Mutating a nanobody against a Citrobacter M35 metallo-endopeptidase

The nanobody covers a surface of the Citrobacter M35 family metallo-endopeptidase made largely of loops, bordered by strands and helices. The patch combines aromatic rings, backbone groups available for hydrogen bonding and many acidic side chains.

Target sequence: MIRDLSISERAVVRHAHQMACDICGKVIASTDGQLECCIARFMLARSTASRIMTIREDFKKILNKLKTFNPEIDAHFRRDEGQDCFAYVYPHIDTVIYIGDQFFTSKRRGKDTPAGTFIHEISHFNSVLSTKDNAYGDDINELNFALARKNADSYEYIAEMFF

Starting nanobody sequence: QVQLQESGGGLVQAGGSLRLSCAVSGSFFSIFIMDWYRQAPGKQRELVASLRSNGSTNYADSVKGRFTITRDNAKNTVYLQMNSLKPEDTAVYYCHAMVSSGSNPRHHYHYWGQGTQVTVSS

This is the structural model for those sequences.
Amino acid sequence: MIRDLSISERAVVRHAHQMACDICGKVIASTDGQLECCIARFMLARSTASRIMTIREDFKKILNKLKTFNPEIDAHFRRDEGQDCFAYVYPHIDTVIYIGDQFFTSKRRGKDTPAGTFIHEISHFNSVLSTKDNAYGDDINELNFALARKNADSYEYIAEMFF
Amino acid sequence: QVQLQESGGGLVQAGGSLRLSCAVSGSFFSIFIMDWYRQAPGKQRELVASLRSNGSTNYADSVKGRFTITRDNAKNTVYLQMNSLKPEDTAVYYCHAMVSSGSNPRHHYHYWGQGTQVTVSS
Repeated sequence: MIRDLSISERAVVRHAHQMACDICGKVIASTDGQLECCIARFMLARSTASRIMTIREDFKKILNKLKTFNPEIDAHFRRDEGQDCFAYVYPHIDTVIYIGDQFFTSKRRGKDTPAGTFIHEISHFNSVLSTKDNAYGDDINELNFALARKNADSYEYIAEMFF
Repeated sequence: QVQLQESGGGLVQAGGSLRLSCAVSGSFFSIFIMDWYRQAPGKQRELVASLRSNGSTNYADSVKGRFTITRDNAKNTVYLQMNSLKPEDTAVYYCHAMVSSGSNPRHHYHYWGQGTQVTVSS
């Protein structure tokens, strides 16, 4: 059922949104060495100065888009009650994030967090990075940077290193 | 894998009705959202109607009260009943499915039909 957030759900969304903005800011402000490690680990690619700059700019795009979302505006965050997922978006409709049931049971820090979920979903927007959820998966290697840049989990997991 | 095929488009007079069909082949029960989108010439593709696996529906404000999305599980088909059609409803209508990966609750696959033209004459 699609509905507005409850008061308690809004408090969780507000905290996750602020945390997502904070960790994106930390990624943007991080050293080249820190990003080199993140690119090697979560994008399975050799780092170059150009690649480090590209990832930093990608996070600027994510952060800029995150800042257009306001947890106090019901049109920006819709509750899909009974939907067994963390969240989802429609890439063409870049003004709303839909919140599933598992968003509210996940850990606030570490891997697969509410804050990381917002970074993941924002990256899907056609206006941001147009990432997908089908980066397969087992055979990602260093020669596949372009494909890793199309993978939403790569951006989420980089950001989640900066809690 | 999921494949979507739209049908039922055509030319209709203002005030008339059409029913669009979206036949689904592949894993029908893994679909958690079925949508109708439309795209008019020179405009961006917009969401028109959504149907969740739990039966809940959503509509764009411009079509509320005129359009109805329904599902026939026996025929693996989703319908868009369009009543009281207006010239501004003229567009290519696309069926879209969001399919759960099954293994990761943040992973969803997107499938699109090729579209069916709806033209509403004044």

All structures and binding changes here are computational predictions, not measurements. Residues are numbered sequentially along each chain, rather than by an antibody scheme.

At the start, the binder's first two binding loops, CDR1 and CDR2, gather around target Tyr88 and Tyr90. Its third, CDR3, runs past target Phe86 toward the acidic Asp112, Asp133, Asp153 and Glu156. Every mutation is in the binder, and each mutant is compared with the parent sequence, meaning the best design so far.

1. What does P105R do in CDR3? Result: Predicted affinity is lower, and the parent sequence stays. Binder Pro105 rests against target Cys85, Phe86 and Gln102, with a backbone hydrogen bond to Phe86. Trading its rigid ring for a long, flexible side chain may unsettle the loop, but the mutant has no reliable pose to confirm this.

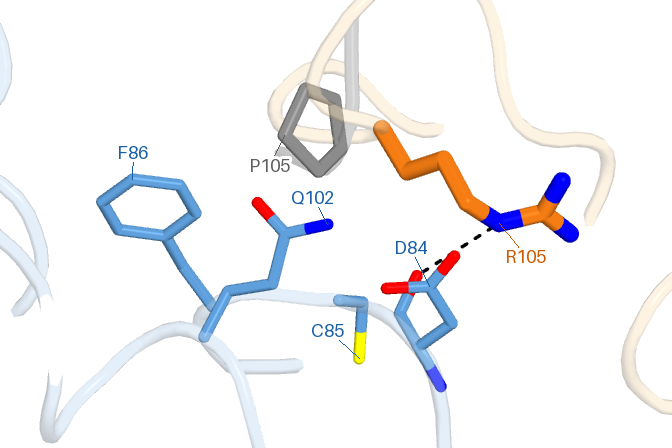
P105R beside target Asp84, Cys85, Phe86 and Gln102, with the old side chain gray, the new one orange and target residues blue. In every panel, a dashed line is a polar contact in that particular model; a bond that most other predictions lack is treated as absent in the text.

2. How does an uncharged replacement at the same position, P105L, fare? Result: This mutant also has lower predicted affinity and is dropped. Leucine is hydrophobic like proline, but does not restrain the backbone as the ring does. Its placement is uncertain, suggesting that hydrophobicity alone cannot replace proline in this sequence.

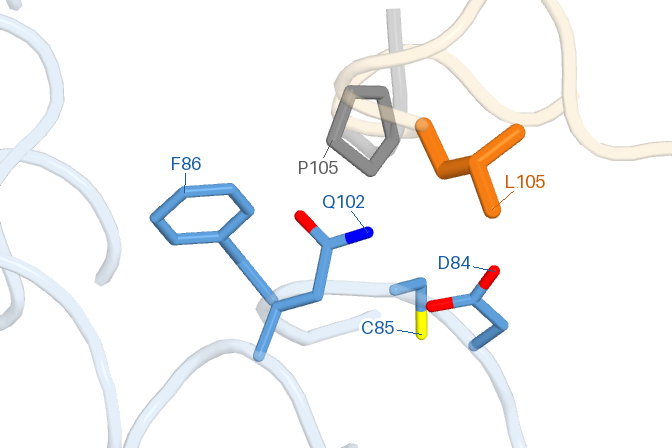
P105L with target Asp84, Cys85, Phe86 and Gln102.

3. What follows from F32P, N54S and Y109Q, one in each CDR? Result: Predicted affinity is lower, so none is kept. In the parent sequence, Phe32 lies against target Gln83 and Tyr88, while binder Asn54 and Tyr109 only graze the surface. The mutant loses two aromatic rings and cannot be placed with confidence, and no single mutation can be blamed.

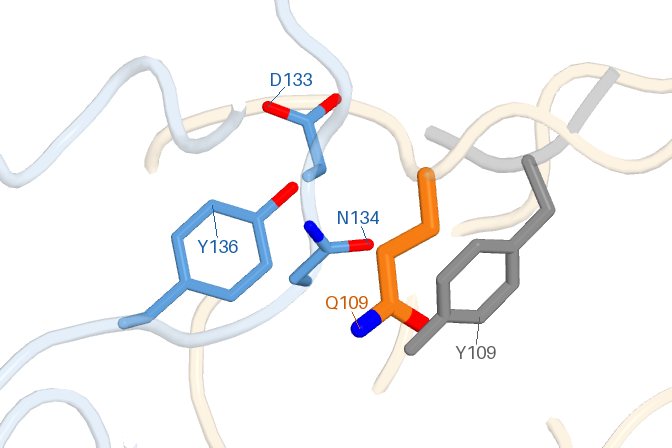
Y109Q with target Asp133, Asn134 and Tyr136.

4. What is the effect of N58D in CDR2? Result: Predicted affinity is higher, and this mutant becomes the parent sequence. Binder Asn58 sits against target Ile2, whereas the similarly sized but negative aspartate makes no lasting contact with the target. The contacts do not explain the gain.

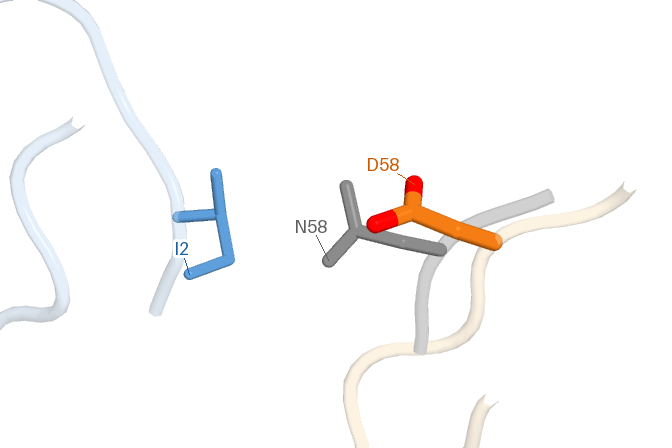
N58D with target Ile2.

5. How do S30K and I33A act together in CDR1? Result: The pair gives higher predicted affinity, and both are carried forward. Binder position 30 has no steady contact before or after. Shortening binder Ile33 to alanine replaces its packing against target Tyr88 with a light touch on Tyr90, and binder Ser56 gains a hydrogen bond to the backbone of target Met1. A smaller side chain may let the nanobody settle differently, though neither mutation is tested alone.

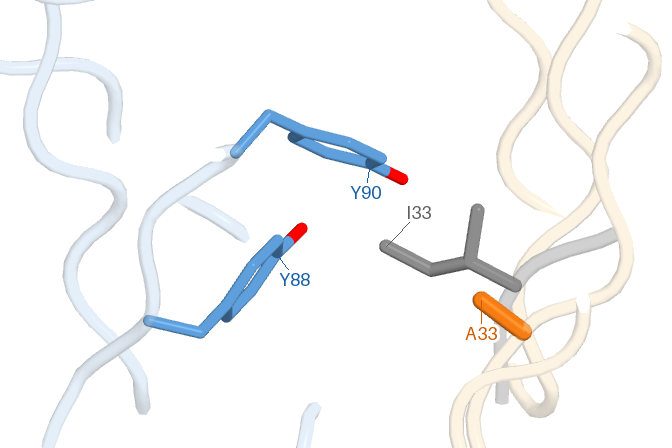
I33A with target Tyr88 and Tyr90.

6. What happens with S53D in CDR2 and P105G in CDR3? Result: Predicted affinity is lower, and the parent sequence stands. Binder Asp53 loses the hydrogen bond that serine makes to target Gln83. Binder Gly105 keeps the backbone bond to target Phe86 but has no side chain to pack there. Despite some new packing nearby, binder Asp35 also loses its hold on target Tyr90. Any of these losses could contribute.

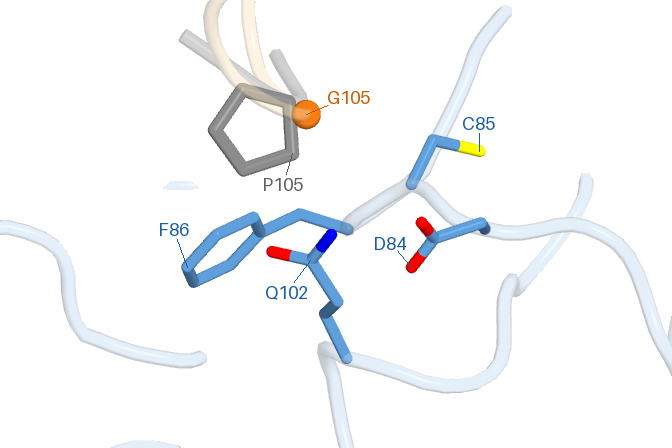
P105G with target Asp84, Cys85, Phe86 and Gln102.

7. How does CDR3 respond to G102S, P105K and Y109N? Result: The mutant is set aside with lower predicted affinity. Binder Lys105 preserves proline's contacts and adds a salt bridge to target Asp84. Binder Asn109 hydrogen-bonds to the backbone of target Asp133, and binder position 102 still has no regular partner. However, binder Arg106 loses its packing against target Glu156 and its hydrogen bond to Tyr157, while binder Leu47 leaves target Ile93. These losses may outweigh the local gains.

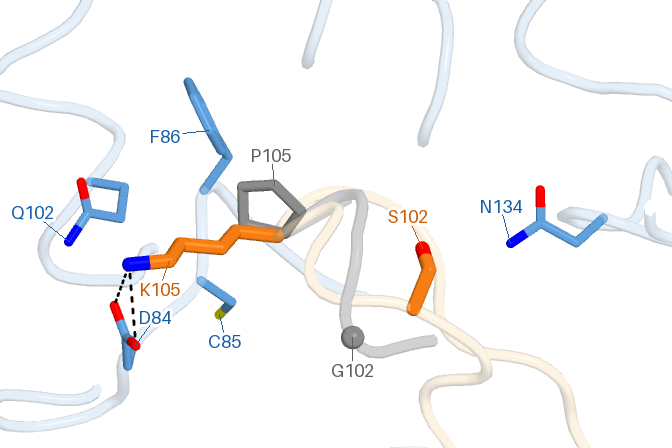
P105K and G102S with target Asp84, Cys85, Phe86, Gln102 and Asn134.

8. What does Y109N do alone? Result: Predicted affinity is far lower, so tyrosine stays. Binder Tyr109 leans on target Asp133, while asparagine only brushes Asp133 and Tyr136. Binder Asp35 loses its hydrogen bond to target Tyr90, and binder Arg106 its packing against target Glu156. A salt bridge gained between binder Arg52 and target Asp80 does not compensate. The tyrosine ring may help hold CDR3 in shape, with effects across the interface.

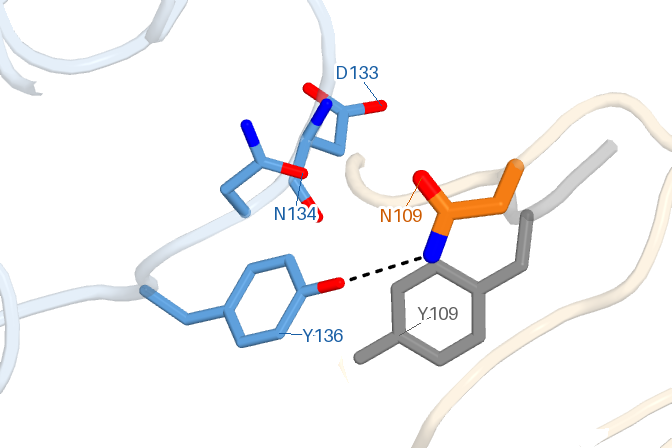
Y109N with target Asp133, Asn134 and Tyr136.

9. What comes of pairing S56T in CDR2 with P105F in CDR3? Result: Much lower predicted affinity rules the pair out. Binder Ser56 hydrogen-bonds to target Asp80 and the Met1 backbone, and binder Pro105 fits against the target loop around Phe86. Both replacements add bulk, so crowding is plausible, but no dependable complex is available to show it.

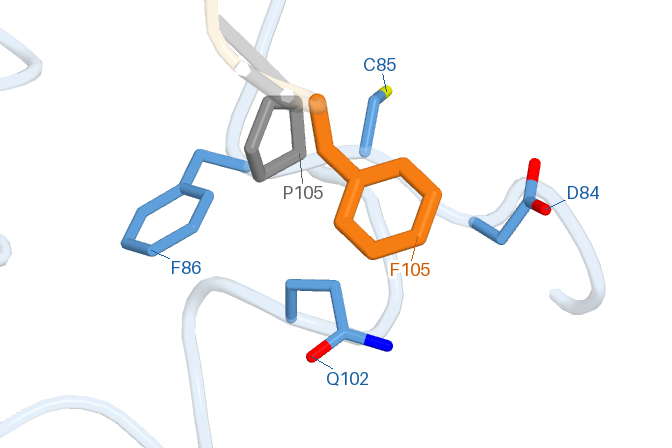
P105F with target Asp84, Cys85, Phe86 and Gln102.

10. What do S101L, G102Y and H108F do in CDR3? Result: Predicted affinity is far lower, and all are discarded. Binder Leu101 and Tyr102 add bulk without finding a steady partner. Binder Phe108 meets target Gln83 and Tyr88, but histidine's backbone hydrogen bond to target Asp133 is gone. Binder Arg106 loses its backbone bond to target His120 and its packing against Glu156, and binder His107 its bond to target Asp153. The loop appears to trade polar anchoring for less useful packing.

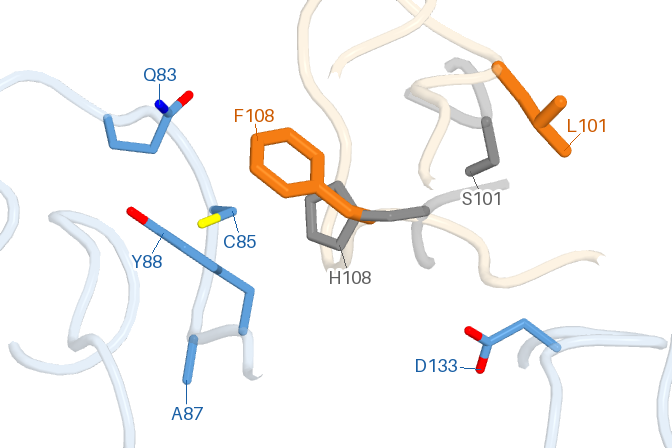
H108F and S101L with target Gln83, Cys85, Ala87, Tyr88 and Asp133.

11. How does the CDR3 pair M98N and R106S fare? Result: The parent sequence remains, as predicted affinity is much lower. Binder Met98 lies against target Tyr88 and Tyr90, and binder Arg106 forms salt bridges with target Asp112, Asp153 and Glu156. Short, neutral, polar side chains probably supply neither the hydrophobic surface nor the positive charge that suit these sites. The mutant's pose is unresolved, and the two effects cannot be separated.

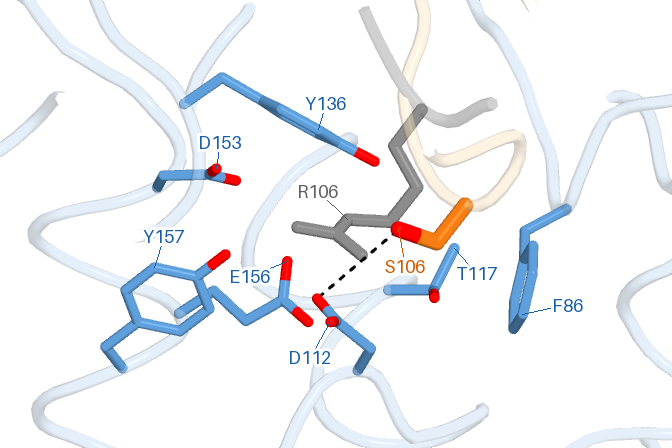
R106S with target Phe86, Asp112, Thr117, Tyr136, Asp153, Glu156 and Tyr157.

12. What happens when F32Y, N54D and Y109N are combined? Result: Predicted affinity is far lower, and none is retained. Binder Phe32 contacts target Gln83, Cys85 and Tyr88, while binder Asn54 hydrogen-bonds to target Asp80 and the Glu81 backbone. Aspartate could be repelled by those acids, but no trustworthy pose emerges, and Y109N alone already causes a large drop.

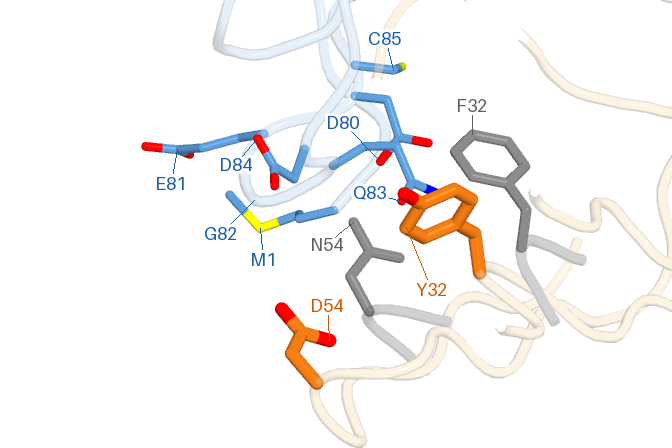
F32Y and N54D with target Met1, Asp80, Glu81, Gly82, Gln83, Asp84 and Cys85.

13. What is the effect of D35E in CDR1 with S56A in CDR2? Result: This mutant shows much lower predicted affinity and is not kept. Binder Asp35 both touches and hydrogen-bonds to target Tyr90, and glutamate's extra carbon may spoil that geometry. Binder Ala56 lacks the hydroxyl that serine offers to target Met1 and Asp80. Either could matter, and how the mutant would sit is unclear.

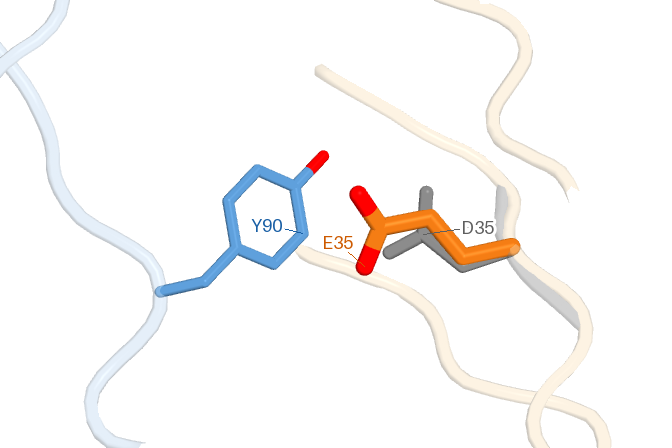
D35E with target Tyr90, the mutant overlaid on the pose of the parent sequence.

14. What does N54S do on its own in CDR2? Result: Predicted affinity is about the same, so the parent sequence is retained. Serine keeps a hydrogen bond to target Asp80 and exchanges the Glu81 backbone bond for contact with Gln83. New hydrogen bonds link binder Arg52 to target Tyr98 and binder Ser56 to the target Ile2 backbone. Gains and losses seem to balance.

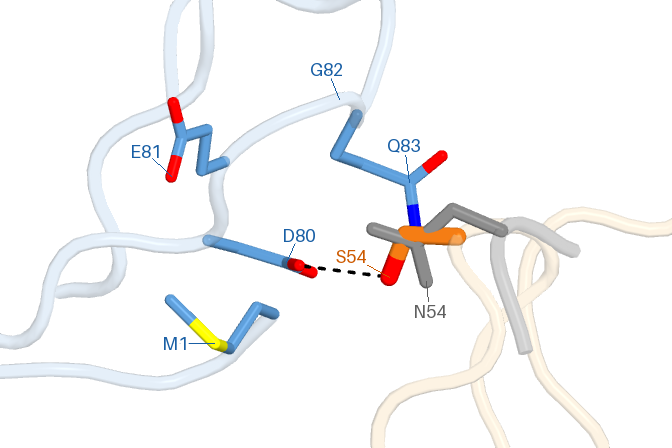
N54S with target Met1, Asp80, Glu81, Gly82 and Gln83.

15. How do F32V, N54G and P105K act across the three CDRs? Result: Predicted affinity is higher, and all three enter the parent sequence. Binder Val32 still meets target Gln83 and Tyr88, though not Cys85. Binder Gly54 gives up asparagine's hydrogen bonds and only skims target Met1. Binder Lys105 keeps proline's packing and backbone bond while forming a salt bridge with target Asp84. Elsewhere, binder Arg52 engages target Tyr98, binder Ser56 shifts its bond from the backbone of target Met1 to that of Ile2, and binder Tyr109 leaves target Asp133. P105K also appears in mutant 7, which fares worse than its parent, so the credit belongs to the combination.

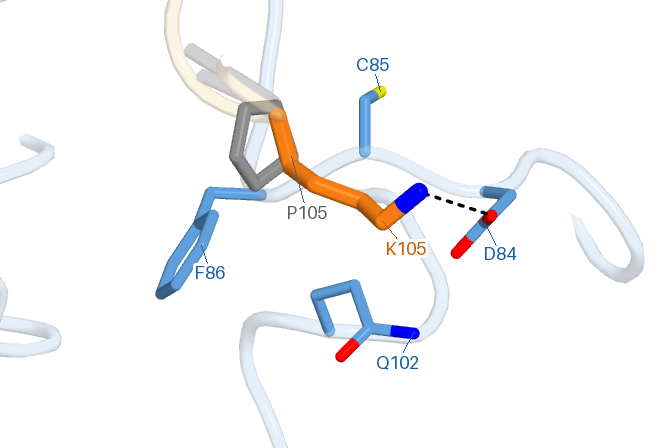
P105K with target Asp84, Cys85, Phe86 and Gln102.

16. What follows from K105L in this CDR3? Result: Predicted affinity is essentially unchanged, and lysine stays. Leucine retains the packing against target Asp84, Cys85, Phe86 and Gln102 and the backbone bond to Phe86, but forms no salt bridge. That bridge therefore seems to add little. Leucine is unfavorable in mutant 2, so its effect may depend on the surrounding sequence.

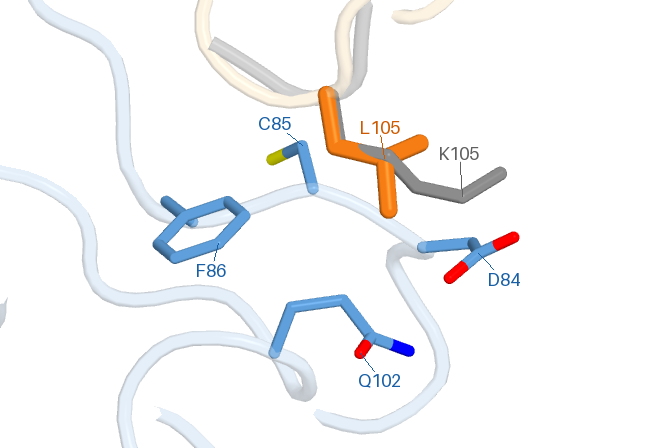
K105L with target Asp84, Cys85, Phe86 and Gln102.

The best design overall is mutant 15, which carries S30K, F32V, I33A, N54G, N58D and P105K. Its predicted affinity is far higher than that of the starting nanobody, and its interface is modelled with confidence.

Final sequence: QVQLQESGGGLVQAGGSLRLSCAVSGSFFKIVAMDWYRQAPGKQRELVASLRSGGSTDYADSVKGRFTITRDNAKNTVYLQMNSLKPEDTAVYYCHAMVSSGSNKRHHYHYWGQGTQVTVSS

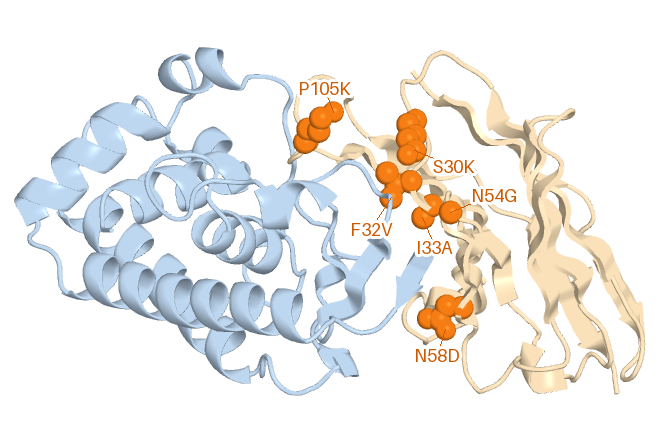
The whole final complex, with the target pale blue, the binder pale orange and side chains that differ from the start as orange spheres.

The predictions favor a binder that meets the target's acidic patch with a positive, polar CDR3. In the final design, binder Arg106 forms salt bridges with target Asp112 and Glu156, binder His107 hydrogen-bonds to target Asp153, and binder His108 makes a backbone bond to target Asp133. Binder position 105 suits an aliphatic stretch that packs around target Phe86 and preserves the backbone bond, with lysine and leucine serving about equally in the final background.

Around target Tyr88 and Tyr90, the favored arrangement combines hydrophobic packing from binder Val32 and Met98 with hydrogen bonds from binder Asp35, Ser50 and Arg52. Small residues at binder positions 33 and 54 belong to favorable combinations. Single mutations support binder Asp58 over asparagine and Tyr109 over asparagine, although neither has a steady contact in the final complex.

The predictions argue most directly against Y109N. They also disfavor combinations that remove binder Met98 and Arg106, lengthen Asp35, replace Ser56, put glycine or phenylalanine at 105, or load CDR3 with bulky hydrophobic residues at the expense of its hydrogen bonds.